The target is a DUF2187 domain-containing protein from the Bacillus cereus group.

Target sequence: MDHNTKVKLGDYVQFLYRKNSNLQLTGFVVNILQNTIVVDITEMVDIEVDDVRQVVKHGYYNKVVPTQIKNNAS

Starting antibody Fv, numbered sequentially along each chain: VH: QVQLQQPGAELVKPGTSMKLSCKASGYTFTNYRMHWVKQRPGQGLEWIGMIIPQFGITKYNENFKSKATLTVDKSSSTAYMQFSSLTSEDSAVYYCVRTLSPLGSEDYAFAYWGQGTTLTVSS VL: DIVLTQSPASLAVSLGQRATISCRASESLIFLDTNQLHWYQQKPGQPPKLLIFRASTLESGIPVRFSGSGSRTDFTLTINPVEADDVATYYCHQDLRYPLTFGSGTKLEIK

Predicted complex (target, then binder):
């Protein structure tokens, strides 16, 4: 099903923060492991998240296209 | 070969704003993160923030959020840092820095440094 | 913020001898199997230069007399043997958590 869609290094993904499922994190895939991916966080809904990287289980993220970024205000 | 070209020196008065440039060459500008680092005379290094040129995505050290704005011009492969309302505390060398590896990789060490711009804010 | 404490602040070593520089982190720098700690050399009037990344991986073009070791919170940069060209200030750096931070530096001089 959705698990058959392969993610690639450099893909932009969105997922819910494990420590607070009300918070959405967005970032680039920097490693792909057997059961997880590693995501370098570039955008966060809450500025309290200070981890550079997150580990996300397969099936718990969506590929997205970075077409509208809130901090692109220039 | 990778090069990050910065102006050598800038002398400005307190309360002004200004924009420091960092012109990249020798690589695909949009594939790598660009960071900015402050170093006061005789002092250590302080991370200001970073920008991902391809998308204009930024991340700031909280201490610099109200002081600096990072932008890029992709067509000229140039990164910019805009200062607001300079004070003598802003006098320092400012470096632009490219990471070792591109976006889809974990190696974020600061591999390529500009020569730095010496900013002097004189009252 | 992760604080990186370097020791000593300055160090004088005879040519041909070993220099050892310590960096201690206020929390573990492990992410999965890797330590998110890097080492830089800065000579007077120059920008910093990457020496070692991920605690122990030598950057391309850096002499093998530079080596890095340690894990979690305690890290060491070793220069063996020390040469005149090694007069510089050395910084450790972490990219585990924002804000990214540097150690306060260790100045190496020749005795």
């Amino acid at each position: 099903m959705d698990h058959n869609t392969k993610v690639k290094l450099g893909d932009y993904v969105q997922f819910l923060y494990r420590k607070n499922s009300n918070l959405q994190l967005t970032g680039f895939v920097v490693n792909i492991l057997q059961n997880t991916i590693v995501v370098d966080i570039t955008e966060m809904v809450d500025i309290e998240v200070d981890d550079v990287r997150q580990v996300v289980k397969h099936g718990y993220y969506n590929k997205v296209v970075p077409t509208q970024i809130k901090n692109n205000a220039s | 070969q990778v090069q990050l070209q910065q102006p050598g020196a800038e002398l400005v008065k307190p309360g002004t704003s200004m924009k420091l440039s960092c012109k990249a060459s020798g690589y695909t500008f949009t594939n790598y993160r660009m960071h900015w680092v402050k170093q006061r005379p005789g002092q250590g290094l302080e991370w200001i923030g970073m920008i991902i040129p391809q998308f204009g995505i930024t991340k700031y050290n909280e201490n610099f959020k109200s002081k600096a704005t990072l932008t890029v011009d992709k067509s000229s492969s140039t990164a910019y840092m805009q200062f607001s309302s300079l004070t003598s505390e802003d006098s320092a060398v400012y470096y632009c820095v490219r990471t070792l590896s591109p976006l889809g990789s974990e190696d974020y060490a600061f591999a390529y440094w500009g020569q730095g711009t010496t900013l002097t804010v004189s009252s | 913020d992760i604080v990186l404490t370097q020791s000593p602040a300055s160090l004088a070593v005879s040519l041909g001898q070993r220099a050892t520089i310590s960096c201690r982190a206020s929390e573990s720098l492990i992410f999965l199997d890797t330590n998110q700690l890097h080492w830089y050399q800065q000579k007077p009037g120059q920008p910093p230069k990457l020496l070692i990344f991920r605690a122990s991986t030598l950057e391309s073009g850096i002499p093998v007399r530079f080596s890095g070791s340690g894990s979690r919170t305690d890290f060491t940069l070793t220069i063996n043997p020390v040469e005149a060209d090694d007069v510089a200030t050395y910084y450790c750096h972490q990219d585990l958590r924002y804000p990214l931070t540097f150690g306060s530096g260790t100045k190496l001089e020749i005795k």

All the structures and binding effects described here are computed, not measured.

The complex between the target and a design with heavy-chain Gly104Asn and light-chain Gln36Leu and Asp95Thr is predicted to be far weaker than the starting one. No reliable binding mode emerges. In the parent sequence, Gly104 only grazes the target, while Gln36 hydrogen-bonds to target Arg53 and Asp95 forms a salt bridge with it. Leucine and threonine cannot reproduce that arrangement, a plausible cause, though the three mutations are not separated. The parent stays.

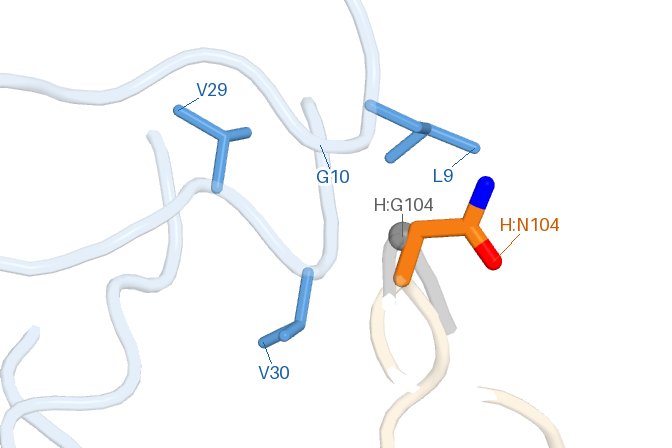
Heavy-chain Gly104Asn, with the old residue in gray, the new side chain in orange and target Leu9, Gly10, Val29 and Val30 in blue. Throughout, dashed lines are the polar contacts of just the one model drawn; the text goes by what most predictions agree on, which may be fewer bonds.

Once heavy-chain Gly104Leu is in the sequence, predicted affinity is higher. Glycine has no side chain to offer the nearby target surface, whereas leucine rests against target Leu9, Gly10 and Phe28. Covering this nonpolar patch probably supplies the gain, although contacts in heavy-chain CDR2 also shift, with Lys59 gaining a hydrogen bond to the backbone of target Thr42. This design becomes the parent sequence.

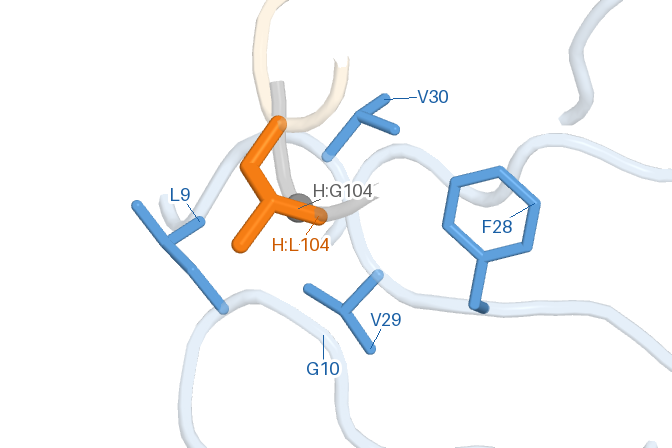
Heavy-chain Gly104Leu beside target Leu9, Gly10, Phe28, Val29 and Val30.

Carrying light-chain Tyr98Gly, the antibody is expected to bind far worse than the parent, and it has no dependable modelled position on the target. Tyr98 hydrogen-bonds to target Thr42, lies against Thr42 and Val52, and makes a backbone hydrogen bond with target Asp50. Glycine removes both ring and hydroxyl and may loosen the loop too. The mutation is dropped.

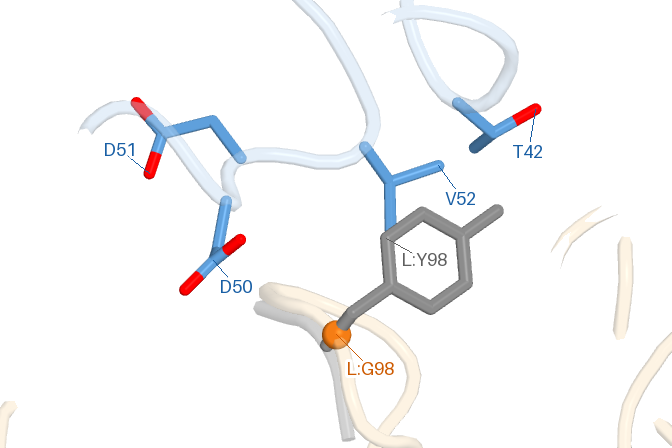
Light-chain Tyr98Gly with target Thr42, Asp50, Asp51 and Val52.

Benchmarked against the parent, a design with heavy-chain Gly56Asp and Glu106Asp and light-chain Ile30Leu ranks higher for predicted binding. The shorter Asp106 keeps glutamate's hydrogen bond to target Asn31 and its backbone bond to target Arg53, but gives up packing against Asn31 and Val38. The other two positions make no lasting contact before or after. The contacts do not explain the gain, and all three mutations go forward together.

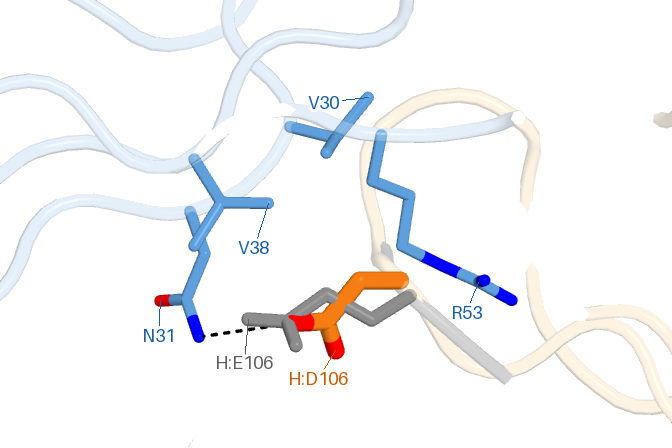
Heavy-chain Glu106Asp near target Val30, Asn31, Val38 and Arg53.

Against the new parent sequence, heavy-chain Phe55Ile likely ties on predicted binding. Phenylalanine leans on target Tyr12 and Phe28; isoleucine meets target Glu43 and Ile69 instead, and heavy-chain Asn31 picks up contacts with target Asn71 and Asn72. One set of contacts seems to substitute for the other, suggesting that a ring is optional here. Phe55 is retained.

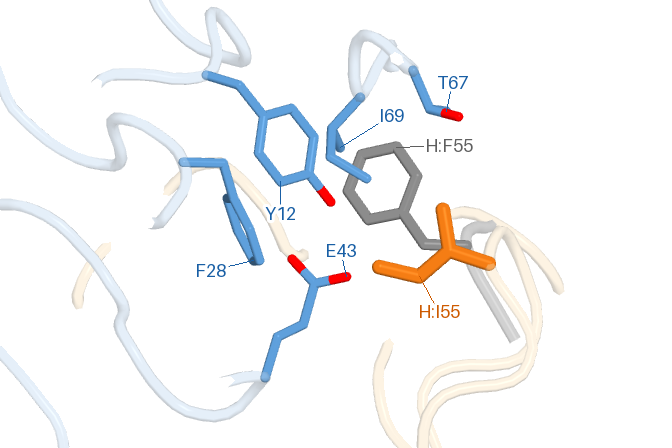
Heavy-chain Phe55Ile among target Tyr12, Phe28, Glu43, Thr67 and Ile69.

With heavy-chain Phe55Tyr and Tyr108Phe and light-chain Phe31Trp, predicted binding goes down sharply, and the complex cannot be modelled with confidence. Each swap keeps an aromatic ring, but Phe108 lacks the hydroxyl that bonds to target Asp40. Tryptophan may also crowd the spot where Phe31 fits against target Val38, Arg53, Gln54 and Val55, while Tyr55 adds a polar group near target Tyr12 and Phe28. Any of these could contribute, and none is kept.

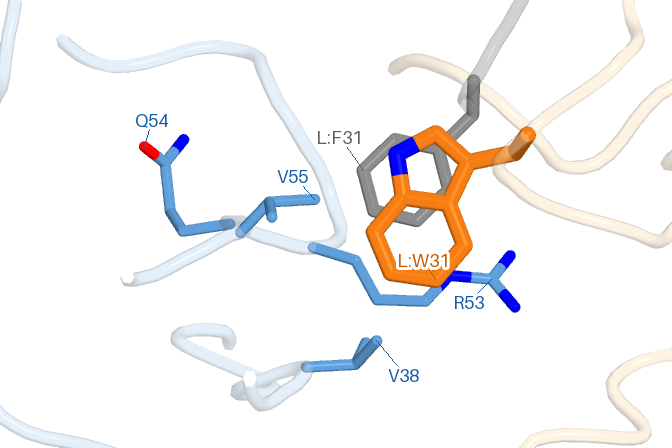
Light-chain Phe31Trp against target Val38, Arg53, Gln54 and Val55.

The complex between the target and the heavy-chain Ile52Tyr design is modelled as less tight than the parent's. Tyrosine keeps isoleucine's contact with target Phe28, adds packing against target Thr42, and hydrogen-bonds to both Asp40 and Thr42. Its neighbours lose out, however: heavy-chain Phe55 leaves target Tyr12 and Phe28, and Lys59 loses its bond to the Thr42 backbone. The new hydrogen bonds may not repay the cost of accommodating a large ring and stripping water from its hydroxyl. Ile52 stays.

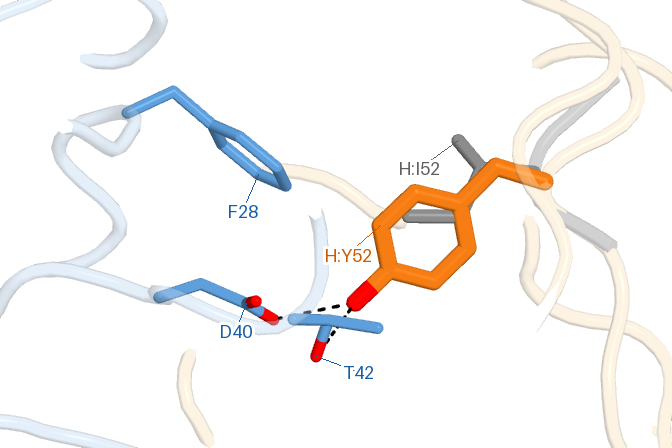
Heavy-chain Ile52Tyr with target Phe28, Asp40 and Thr42.

Once heavy-chain Phe55Trp and Leu104Tyr and light-chain Leu96Val are in the sequence, expected affinity is lower. The larger rings reach the same target residues as before, Tyr12 and Phe28 from position 55 and Leu9, Gly10 and Phe28 from position 104. Val96 preserves the backbone hydrogen bond with target Val52. Elsewhere some packing is gained, but heavy-chain Asp106 and Lys59 lose their hydrogen bonds to target Asn31 and Thr42. Extra bulk may be disturbing the surroundings, and the parent stands.

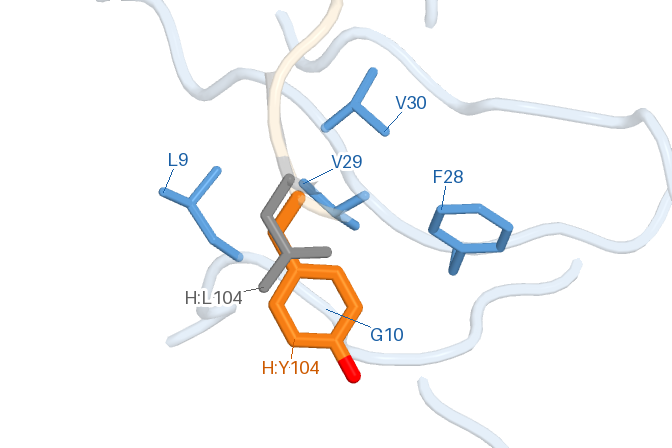
Heavy-chain Leu104Tyr beside target Leu9, Gly10, Phe28, Val29 and Val30.

Carrying light-chain Tyr98Asn, the antibody is predicted to bind worse than the parent. Asparagine holds on to the backbone bond with target Asp50 but loses the hydrogen bond to Thr42 and the packing against Thr42 and Val52. Heavy-chain Lys59 also lets go of the Thr42 backbone. Together with the glycine result, this suggests that tyrosine's reach and ring matter beyond its backbone, so Tyr98 remains.

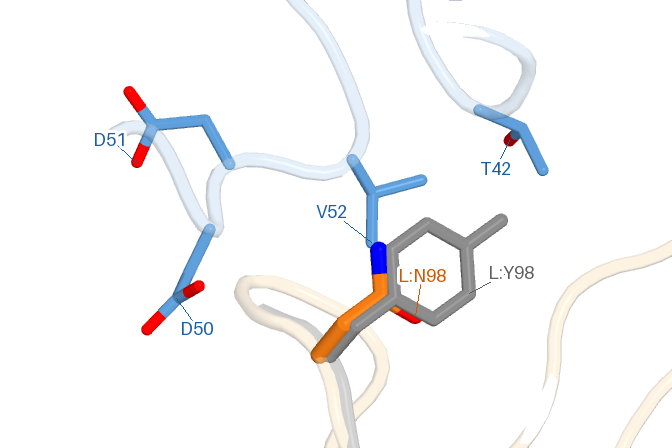
Light-chain Tyr98Asn near target Thr42, Asp50, Asp51 and Val52.

Benchmarked against the parent, the combination of heavy-chain Ile57Trp and Tyr108Gly with light-chain Leu32Phe ranks far lower for computed binding, with no trustworthy placement on the target. Glycine erases Tyr108's hydrogen bond to target Asp40 and its packing against Val52 and Arg53. Meanwhile, bulky rings replace Ile57, next to target Glu43, and Leu32, next to target Val55. Both a cavity and crowding are possible, and the design is set aside.

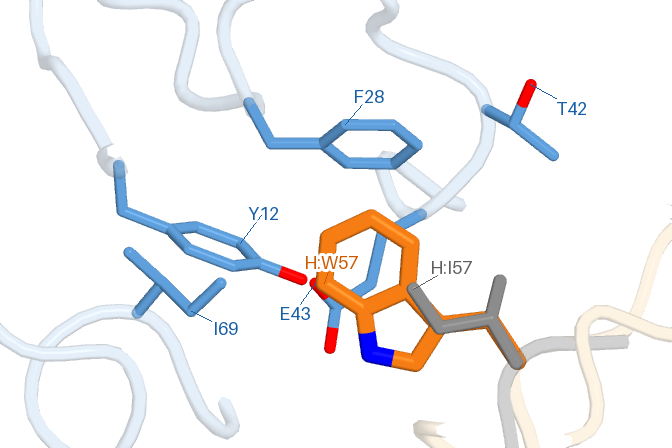
Heavy-chain Ile57Trp, overlaid on the parent's pose, with target Tyr12, Phe28, Thr42, Glu43 and Ile69.

Against the parent sequence, light-chain Phe31Tyr, Leu96Lys and Arg97Asn likely lose on predicted binding by a wide margin, leaving the binding mode uncertain. Arg97 forms salt bridges with target Asp50 and Asp51, which neutral asparagine cannot do. Tyr31 brings a hydroxyl toward target Val38 and Val55, and Lys96 puts a charge on a residue whose backbone pairs with target Val52. The individual costs are unknown, and the parent is unchanged.

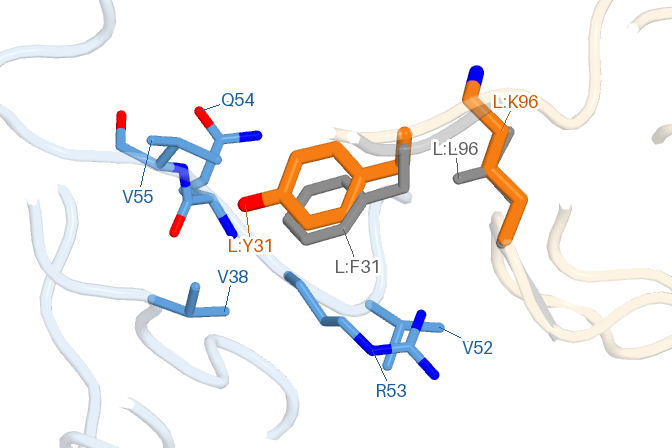
Light-chain Phe31Tyr and Leu96Lys, overlaid on the parent's pose, with target Val38, Val52, Arg53, Gln54 and Val55.

With heavy-chain Leu103Phe and Phe110Leu, predicted binding goes up. Position 103 still touches target Phe28, now with a ring that may suit its aromatic partner better. Position 110 has no persistent target contact in either form, though it could influence loop shape. Heavy-chain Met50 and Asp106 and light-chain Gln36 gain packing against target Thr42, Asn31 and Arg53, respectively, while heavy-chain Phe55 loses its contacts and Lys59 its hydrogen bond. The pair shares the credit and enters the parent sequence.

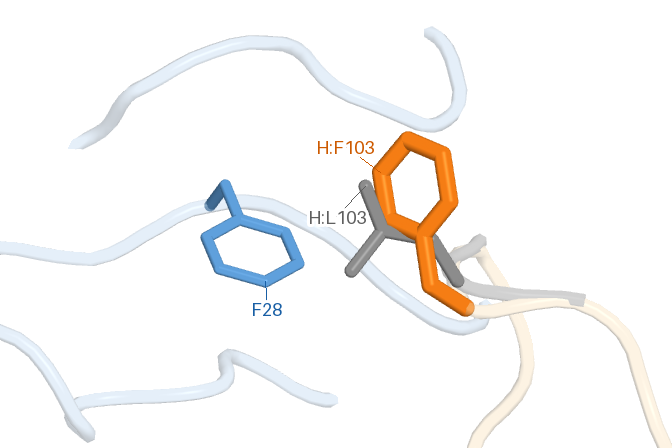
Heavy-chain Leu103Phe next to target Phe28.

The complex between the target and a design with heavy-chain Ile52Met, Lys59Val and Tyr108Asn is expected to be much weaker than the parent's, and its geometry is unresolved. In the parent, Ile52 touches target Phe28 and Lys59 touches Thr42. Asn108 is probably too short to bond to target Asp40 while covering Val52 and Arg53 as tyrosine does, though the other mutations may also hurt. All three are discarded.

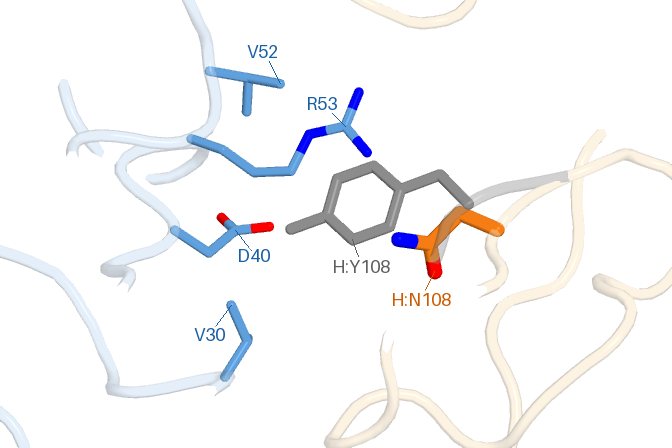
Heavy-chain Tyr108Asn, overlaid on the parent's pose, with target Val30, Asp40, Val52 and Arg53.

Once heavy-chain Tyr108Pro and light-chain Tyr98Glu are in the sequence, computed affinity is far lower, and no convincing complex forms. Both tyrosines normally flank target Val52, with hydrogen bonds to target Asp40 and Thr42, respectively. Proline has no hydroxyl and constrains the loop, while glutamate brings negative charge toward an already acidic surface. The parent keeps both tyrosines.

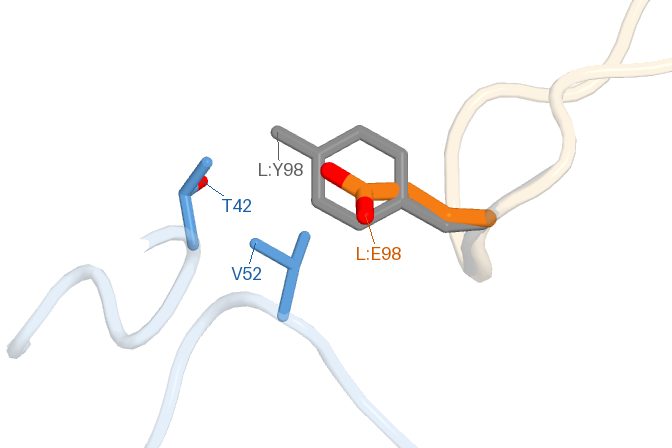
Light-chain Tyr98Glu, overlaid on the parent's pose, with target Thr42 and Val52.

Carrying heavy-chain Ser101Ala and Asp107Leu, the antibody is predicted to bind about like the parent. Ser101 has no stable target contact, Asp107 only brushes target Arg53, and neither replacement engages the target. A few light-chain contacts rearrange, but these two side chains appear to contribute little. The mutations are not adopted.

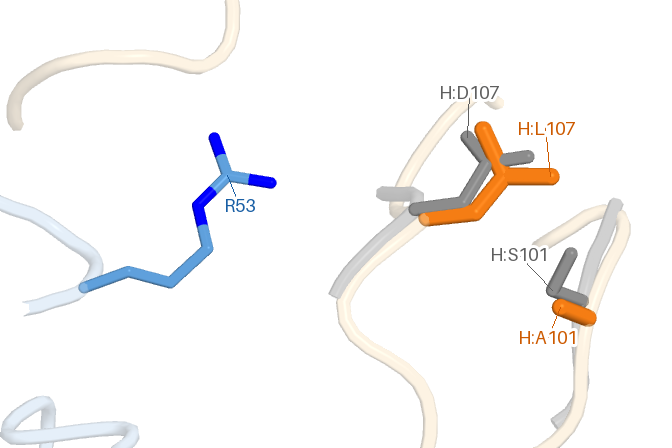
Heavy-chain Asp107Leu and Ser101Ala with target Arg53.

The best design overall carries heavy-chain Gly56Asp, Leu103Phe, Gly104Leu, Glu106Asp and Phe110Leu, plus light-chain Ile30Leu. It has a confidently modelled interface and is predicted to bind far better than the starting antibody.

Final sequence: VH: QVQLQQPGAELVKPGTSMKLSCKASGYTFTNYRMHWVKQRPGQGLEWIGMIIPQFDITKYNENFKSKATLTVDKSSSTAYMQFSSLTSEDSAVYYCVRTLSPFLSDDYALAYWGQGTTLTVSS VL: DIVLTQSPASLAVSLGQRATISCRASESLLFLDTNQLHWYQQKPGQPPKLLIFRASTLESGIPVRFSGSGSRTDFTLTINPVEADDVATYYCHQDLRYPLTFGSGTKLEIK

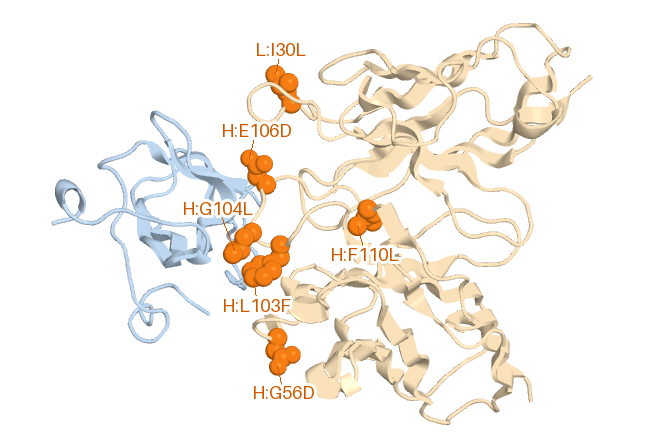
The whole final complex, with the target in pale blue, the antibody in pale orange and side chains that differ from the start as orange spheres.

For this target, the predictions favor nonpolar cover over Leu9, Gly10 and Phe28, supplied by heavy-chain Leu104 with Phe103 and Ile52 alongside. They also favor tyrosines at light-chain 98 and heavy-chain 108, each combining a ring against target Val52 with a hydrogen bond to Thr42 or Asp40. Every design replacing either fares worse, although only position 98 is tested alone.

The favored designs also match the target's charges: heavy-chain Arg33 meets Asp40, light-chain Arg97 meets Asp50 and Asp51, and light-chain Asp95 and Gln36 hold Arg53. Heavy-chain Asp106 bonds to target Asn31, while light-chain Phe31 and Leu32 cover the nonpolar surface around target Val55. Heavy-chain positions 55, 101 and 107 tolerate some change. The predictions argue against removing the two tyrosines, against designs that break these charge pairs, and against adding bulk indiscriminately, since even new hydrogen bonds do not make tyrosine a good substitute for heavy-chain Ile52.